Q: The target is the energy transducer TonB from a Hyphomonas species, a protein that helps power uptake across the bacterial outer membrane. The binder is a minibinder of 66 residues. How does the starting design sit on the target?
Target sequence: MRIESACLALVLAVSGPAFAETHAGVPEDRETQPIAPPTPSYPMLAAYMKVSGRCDVHFNVDASGLTKDIQPVCTHQVFCKSARDAVGAVAFEPKMEGGRKVERRNVVYPLWYTVDNGMDPDSVNAWLAAKELIACSGYPIS
Starting design: VPPNEPRATWDEDGRRVTVRSTASSDDEFASLAPGDEIDVAPGLDLRVLSVERRDDVWELRMERVA

A model of the two together, with the target as the first chain:
Amino acid sequence: MRIESACLALVLAVSGPAFAETHAGVPEDRETQPIAPPTPSYPMLAAYMKVSGRCDVHFNVDASGLTKDIQPVCTHQVFCKSARDAVGAVAFEPKMEGGRKVERRNVVYPLWYTVDNGMDPDSVNAWLAAKELIACSGYPIS
Amino acid sequence: VPPNEPRATWDEDGRRVTVRSTASSDDEFASLAPGDEIDVAPGLDLRVLSVERRDDVWELRMERVA
């Protein structure tokens, strides 16, 4: 018979207030962050063909938290509109510098599109991670 | 009249596929051209044979590369 219970209690109760908690608790310095994660719609052609993909969406966030100059690059053109629309629909908490809201330039946000095609998901994701990203074609939808 | 979803119809030997859609004319189809290859998944590459639009119906035909 054996009984064993080794435990090492790790500390850490709570933290005291860090800093800068006046005025609405906005920190003195903070990088931009999305208020909610972008949620792209899955393109129907890709869903029917069971195409998985990924995009890196390049953009700026202005001092009001709005996304600007959105330029996706994707493994497949079919995801381009979805990726642009997903980032465009989300507000960001603006970058803070010295307690002021400032523009953050050159943000990159990764988006992954995964569909069940009967293959091992980890293998598909590794394959997607290795694929080259290409510039999306222009398009507006009028 | 209920809208048709895009449909992918494979030939009997599984080497060619046709996709038709009335719901999208945009970046999904307009950027494709004959000879383009689409890496669907590991070990599944398709080559575009034709991309046609008649009225509001897109038709995309592809074949497996290997």
């Amino acid at each position: 018979m054996r009984i064993e219970s080794a435990c090492l209690a790790l500390v850490l109760a709570v933290s005291g207030p860090a800093f800068a908690e006046t005025h609405a608790g906005v920190p003195e310095d903070r990088e931009t962050q999305p208020i909610a994660p972008p949620t792209p719609s899955y393109p129907m052609l890709a869903a029917y063909m069971k195409v998985s993909g990924r995009c890196d969406v390049h953009f700026n966030v202005d001092a009001s938290g709005l996304t600007k100059d959105i330029q996706p690059v994707c493994t497949h053109q079919v995801f381009c509109k979805s990726a642009r629309d997903a980032v465009g629909a989300v507000a960001f908490e603006p970058k803070m510098e010295g307690g002021r809201k400032v523009e953050r330039r050159n943000v990159v946000y990764p988006l992954w599109y995964t569909v069940d095609n009967g293959m091992d998901p980890d293998s598909v994701n590794a394959w997607l991670a290795a694929k080259e990203l290409i510039a999306c074609s222009g398009y507006p939808i009028s | 009249v209920p809208p048709n979803e895009p449909r992918a119809t494979w030939d009997e030997d599984g080497r060619r596929v046709t996709v038709r859609s009335t719901a999208s004319s945009d970046d999904e189809f307009a950027s494709l051209a004959p000879g383009d290859e689409i890496d669907v998944a590991p070990g599944l590459d398709l080559r575009v044979l034709s991309v046609e639009r008649r009225d509001d119906v897109w038709e995309l035909r592809m074949e497996r590369v290997a």

A: It lays one face of its strands, plus a short helix, against a target helix around Met44 to Met49 and the loops nearby. The binder's Val17, Val19 and Met62 rest against target Met49, while Phe29 and Leu60 lie on target Leu45. Binder Glu28 touches target Pro43 and Leu45, and its side chain hydrogen-bonds to the backbone of Leu45. At the other end, binder Asp39 forms a salt bridge with target Lys131 and a backbone hydrogen bond to target His76, and Pro42 covers target Trp127. All of this, like every effect described below, comes from a structure prediction model, not an experiment, and real binding may differ.

Q: The first mutation is p.Glu5Tyr, in the loop near the binder's N-terminus. What does an aromatic residue do there?

A: The design is predicted to bind worse, so the template stays as it is. Glu5 has no lasting contact with the target, and with Tyr5 the model can't place the complex reliably. The contacts therefore don't explain the loss.

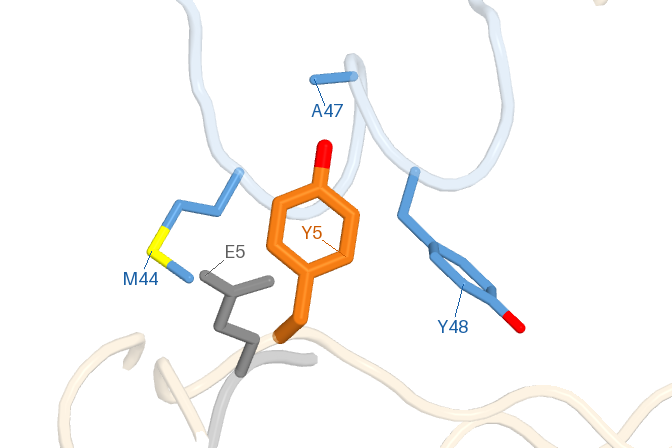
Close-up of p.Glu5Tyr, with the old side chain gray, the new one orange, and target Met44, Ala47 and Tyr48 blue. These views use one predicted model apiece and draw its polar contacts as dashes; the discussion ignores those that don't recur across predictions.

Q: Next is p.Ser31Arg, on the short helix. How does a long, positive side chain fare?

A: It is predicted to leave binding about the same, and the template is kept. Ser31 makes no steady contact, whereas the side chain of Arg31 hydrogen-bonds to the backbone of target Gly138 and lies against target Tyr139. These new contacts bring no clear predicted gain, perhaps because they sit at the rim of the interface.

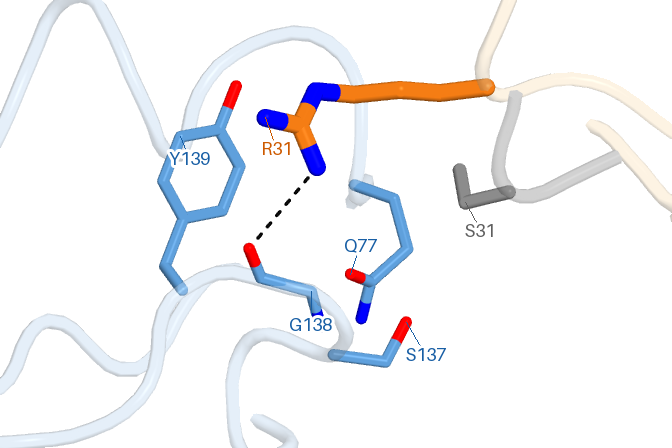
Close-up of p.Ser31Arg near target Gln77, Ser137, Gly138 and Tyr139.

Q: On the same helix, p.Glu28Arg reverses a charge. What follows?

A: The mutation is predicted to weaken binding, and the template doesn't change. Glu28 sits against target Pro43 and Leu45 and hydrogen-bonds through its side chain to the backbone of Leu45. With Arg28 no trustworthy pose emerges. A likely reason is that a positive side chain can't stand in for an acidic one here.

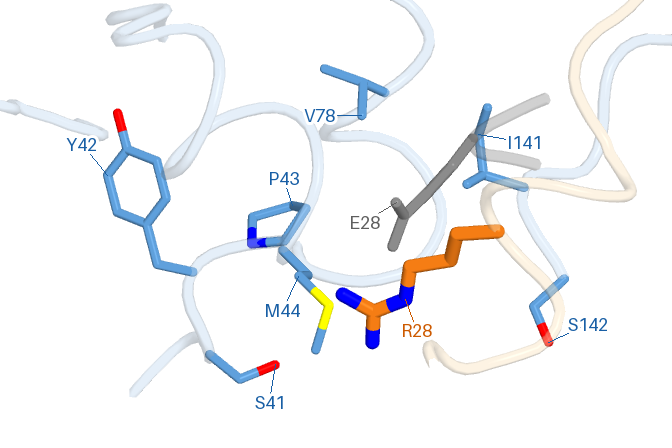
Close-up of p.Glu28Arg near target Ser41, Tyr42, Pro43, Met44, Val78, Ile141 and Ser142.

Q: p.Val19Tyr changes the middle of the second strand. Does the larger side chain fit?

A: This design is predicted to bind worse and isn't carried forward. Val19 rests on target Met49. Tyr19 leaves the model unsure of the whole arrangement, possibly because its bulk is too much for a spot that suits a small aliphatic residue.

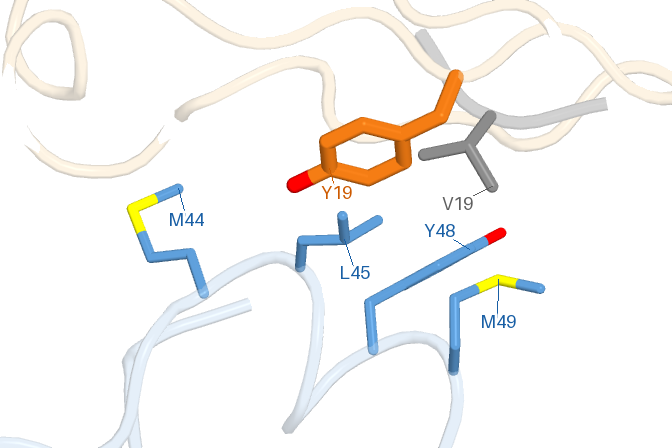
Close-up of p.Val19Tyr near target Met44, Leu45, Tyr48 and Met49.

Q: Back at position 28, p.Glu28Ile swaps the acid for a greasy, branched residue. How does that turn out?

A: It is predicted to weaken binding, so Glu28 remains in the template. Ile28 could still offer a nonpolar surface to target Pro43 and Leu45, but its side chain can't hydrogen-bond to the Leu45 backbone. That missing polar group may be why the model finds no dependable pose.

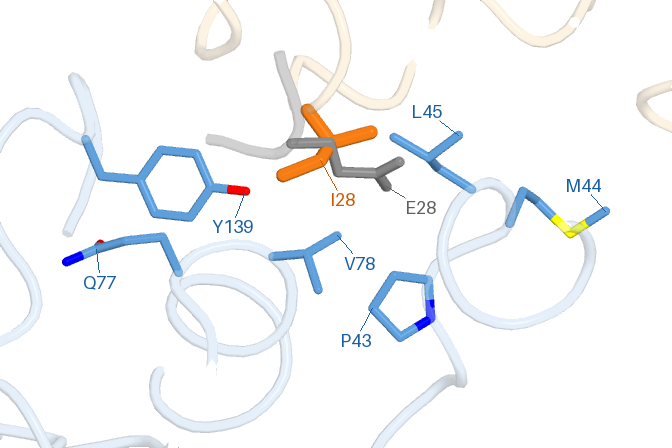
Close-up of p.Glu28Ile near target Pro43, Met44, Leu45, Gln77, Val78 and Tyr139.

Q: p.Arg7Gly removes a whole side chain from the N-terminal loop. What is the effect?

A: The design is predicted to bind better and becomes the new template. Yet position 7 only grazes target Tyr48, both before and after. Elsewhere, binder Asp27 now lies against target Lys81, a pairing of opposite charges, but the contacts don't show how the loss of Arg7 would cause this.

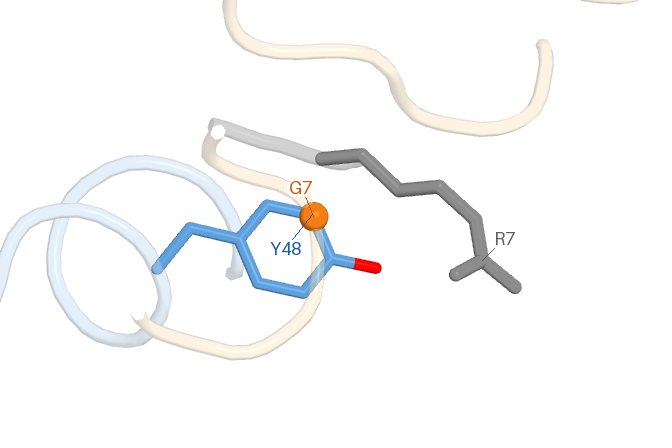
Close-up of p.Arg7Gly near target Tyr48.

Q: With Gly7 in place, p.Glu28Met tries a flexible, nonpolar side chain on the helix. Where does it land?

A: It is predicted to bind far worse, and the template keeps Glu28. In this template, the Glu28 side chain hydrogen-bonds to the backbone of both target Met44 and Leu45, and also touches Pro43. Met28 can't make those hydrogen bonds, which may be why the model loses confidence in the pose.

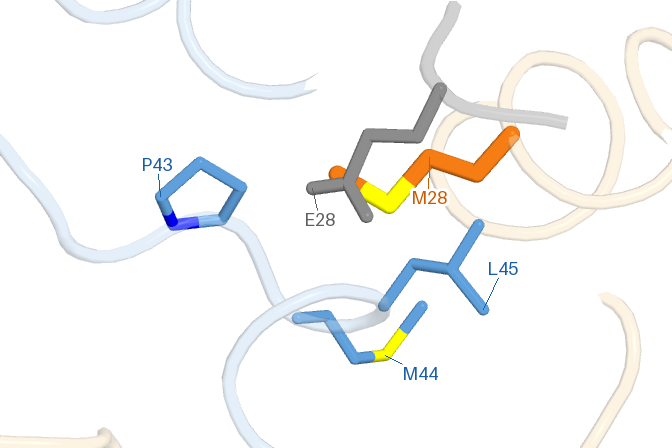
Close-up of p.Glu28Met near target Pro43, Met44 and Leu45.

Q: Now a pair: p.Glu12Pro, in a loop away from the target, and p.Pro42Glu, in the loop after the third strand. What do they do together?

A: Binding is predicted to be about the same, so the template stands. Position 12 has no lasting contact either way. Pro42 covers target Met119 and Trp127; Glu42 instead forms a salt bridge with target Lys131 and a backbone hydrogen bond to target His76. The binder also shifts: Asp39 gives up its own backbone bond to His76 for one with Gln77, and Val19 leaves Met49. Gains and losses seem to offset each other.

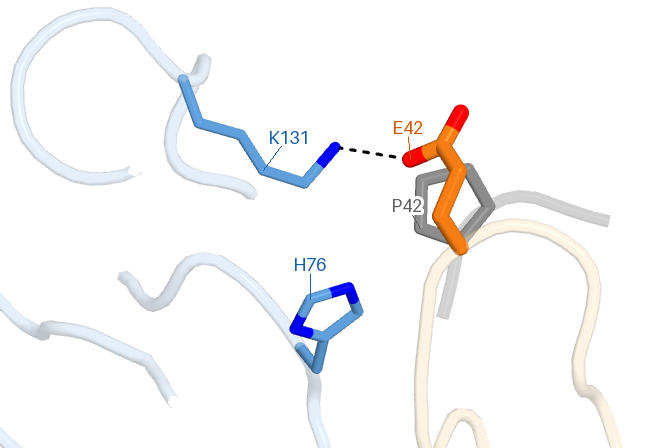
Close-up of p.Pro42Glu near target His76 and Lys131, with the old binder laid onto the new pose.

Q: Another pair, p.Val40Ile and p.Ala41Met, enlarges neighboring residues on the third strand. Is more bulk useful?

A: The pair is predicted to weaken binding and is dropped. Contact actually grows: Ile40 reaches target Met49 as well as Val51, and Met41 presses on target Asn117 and Met119, which Ala41 only skims. The added bulk may strain the fit, but the contacts don't show it, nor which mutation is responsible.

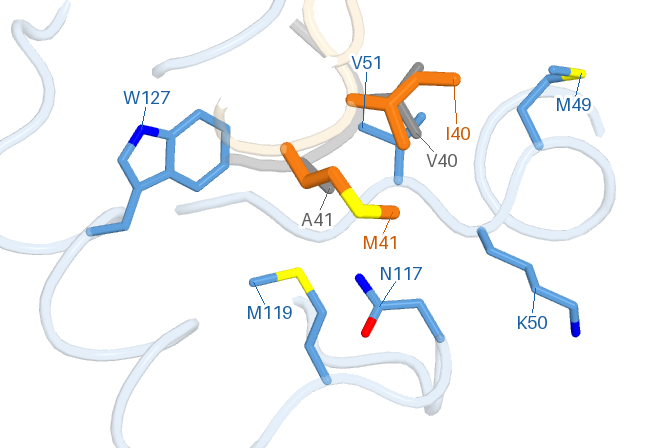
Close-up of p.Val40Ile and p.Ala41Met near target Met49, Lys50, Val51, Asn117, Met119 and Trp127.

Q: p.Pro42Ile comes with p.Leu60Phe, on the fifth strand. How do these bulky nonpolar residues do?

A: The design is predicted to bind far worse, and the template is unchanged. Pro42 covers target Met119 and Trp127, and Leu60 lies on target Leu45. The new complex has no reliable pose, so its contacts can't be compared, and the blame can't be divided between the two.

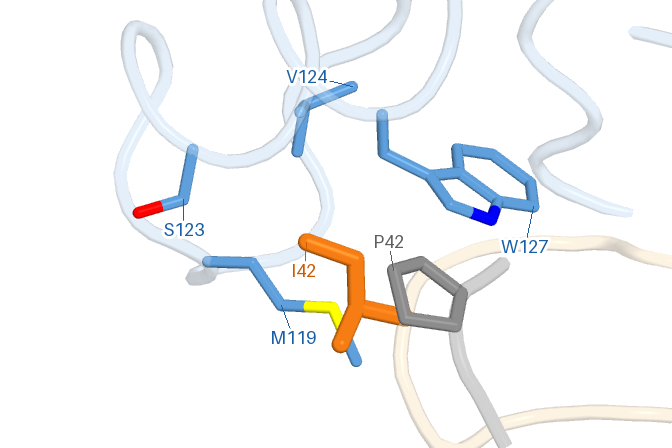
Close-up of p.Pro42Ile near target Met119, Ser123, Val124 and Trp127.

Q: What about p.Ala8Lys, on the first strand, with p.Asp27Val, on the helix?

A: Together they are predicted to weaken binding, and neither is kept. Ala8 just brushes target Tyr48 and Met49, while Asp27 forms a salt bridge with target Lys81. Val27 has no charge to offer that lysine, a plausible part of the loss, though Lys8 may contribute and the new pose is uncertain.

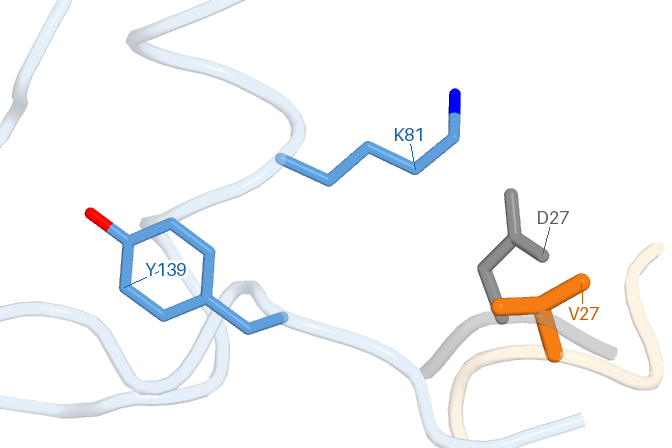
Close-up of p.Asp27Val near target Lys81 and Tyr139.

Q: p.Pro6Asp puts an acid beside Gly7. What happens?

A: It is predicted to strengthen binding, so Asp6 joins Gly7 in the template. The residue skims target Tyr48 before and after, and no other contact changes notably. The reason for the gain isn't visible in the interface.

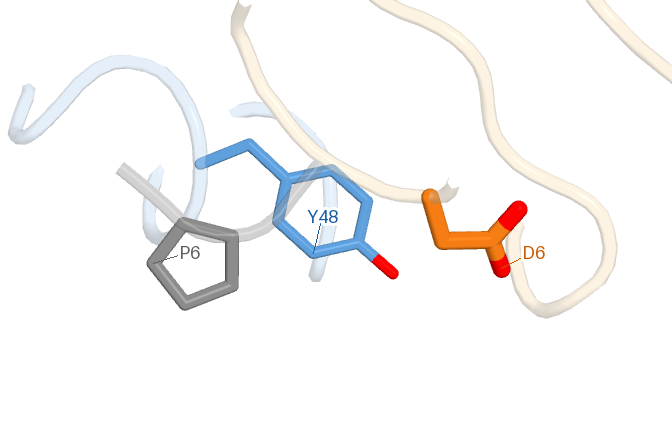
Close-up of p.Pro6Asp near target Tyr48, with the old binder laid onto the new pose.

Q: p.Ser24Trp and p.Ser25Asp alter the loop just before the helix. Do they help?

A: No, they are predicted to weaken binding, and both serines stay. Ser24 lightly touches target Met44 and Leu45, but Trp24 finds no steady partner despite its size. Asp25 merely grazes target Lys81, and nearby Ala23 now leans on Met44. A large aromatic side chain left without a partner may be a cost, though the two mutations aren't separated.

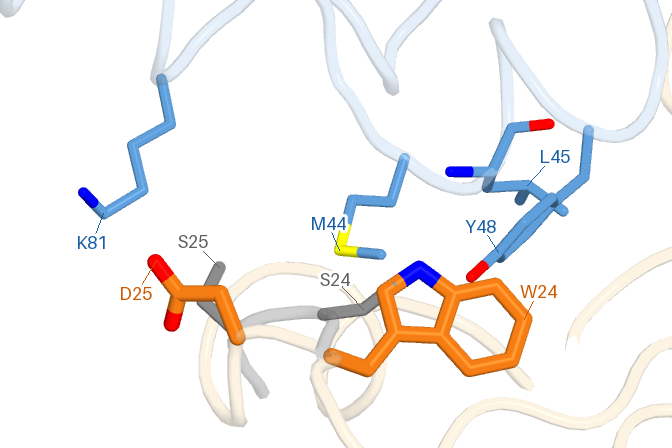
Close-up of p.Ser24Trp and p.Ser25Asp near target Met44, Leu45, Tyr48 and Lys81.

Q: p.Glu28Asp shortens the helix acid, and p.Ile38Leu reshapes a third-strand residue. What is the result?

A: The design is predicted to bind better and becomes the template. Asp28 keeps the side-chain hydrogen bonds to the backbone of target Met44 and Leu45. Leu38 settles on target Met49 and Val51, where Ile38 made only light contact, and Phe29 gains target Tyr48. Better nonpolar contact from Leu38 may help, but the pair shares the credit.

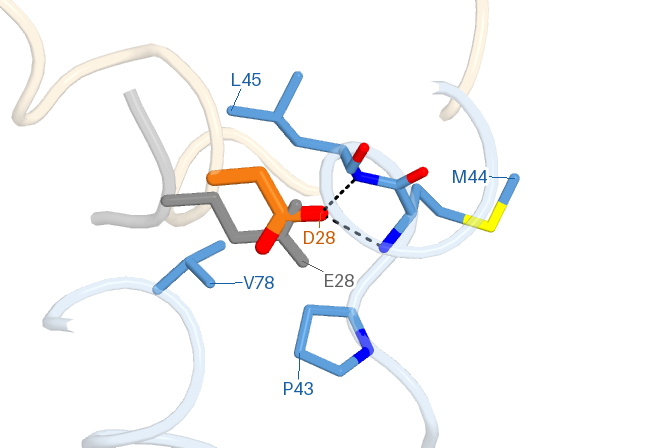
Close-up of p.Glu28Asp near target Pro43, Met44, Leu45 and Val78.

Q: From there, p.Asp28Trp is combined with p.Leu60Gln. How does this pair fare?

A: It is predicted to bind worse, and the template holds. Trp28 spreads over target Leu45, Ala46, Met49, Val51 and Val78, but the hydrogen bonds to the target backbone are gone. Gln60 loses Leu60's contact with Leu45, the binder shifts, and Ser21 and Phe29 leave Tyr48. Losing the acid may outweigh the wider coverage, although Gln60 could also contribute.

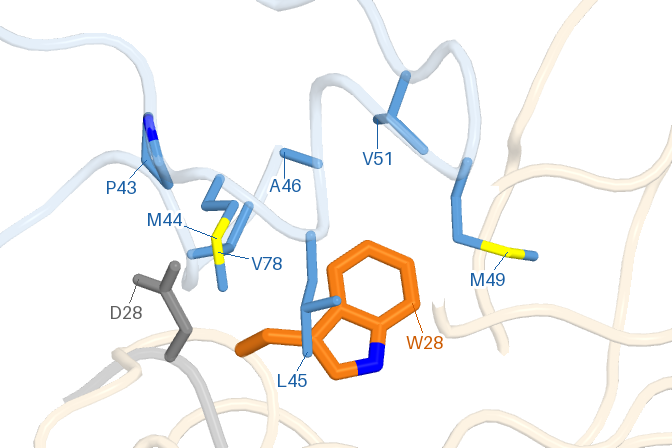
Close-up of p.Asp28Trp near target Pro43, Met44, Leu45, Ala46, Met49, Val51 and Val78.

Q: The last pair is p.Asp39Glu, on the third strand, and p.Leu60Glu, on the fifth. What do they do?

A: They are predicted to strengthen binding and enter the template. Glu39 keeps the salt bridge with target Lys131, the backbone hydrogen bond to His76 and the contact with Trp127. Glu60 barely reaches Leu45, where Leu60 rested firmly. Phe29 gains Met44, Leu32 gains Val78 and Val40 gains Met49, while Asp6 loses Tyr48. Which mutation drives the improvement is unclear.

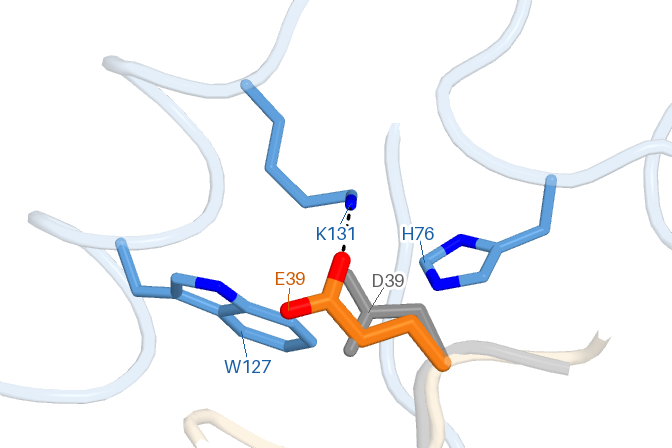
Close-up of p.Asp39Glu near target His76, Trp127 and Lys131.

Q: So which design ends up best?

A: The one from that last step, carrying p.Pro6Asp, p.Arg7Gly, p.Glu28Asp, p.Ile38Leu, p.Asp39Glu and p.Leu60Glu. It is predicted to bind far better than the starting design, with a confidently modelled interface.
Final design: VPPNEDGATWDEDGRRVTVRSTASSDDDFASLAPGDELEVAPGLDLRVLSVERRDDVWEERMERVA

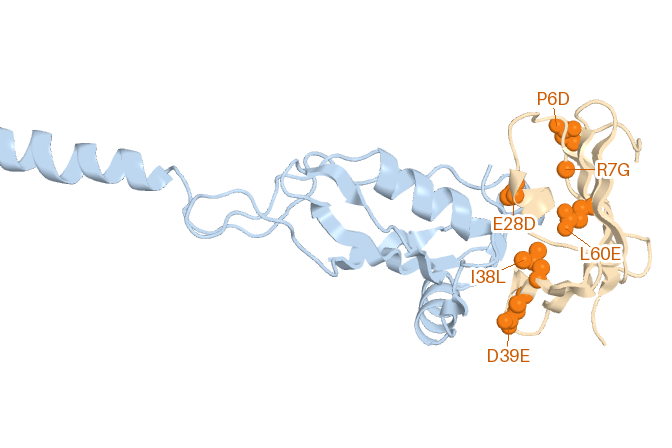
The whole final complex, with the target pale blue, the binder pale orange, and the side chains that differ from the start as orange spheres.

Q: What does this target want from a binder?

A: The predictions favor a nonpolar patch framed by acids. Val17, Val19 and Met62 cover target Met49, and Phe29 covers Leu45; of these, only Val19 is tested, and Tyr there is unfavorable. Position 28 calls for a short acid that hydrogen-bonds to the backbone of Met44 and Leu45: Glu and Asp both do so, while Arg, Ile and Met are predicted to be worse, as is Trp in a pair. Position 39 suits an acid facing Lys131, and Asp27 probably helps near Lys81.

Position 42 accepts Pro, or Glu alongside another mutation, while Ile appears only in a failing pair. Position 60 doesn't need to be nonpolar, since Glu belongs to a favorable pair. Asp6 and Gly7 are favored for reasons the contacts don't reveal. What to avoid is bulk added for its own sake: larger residues at 40 and 41, or Trp at 24 or 28, all occur in pairs predicted to bind worse, even where contact grows.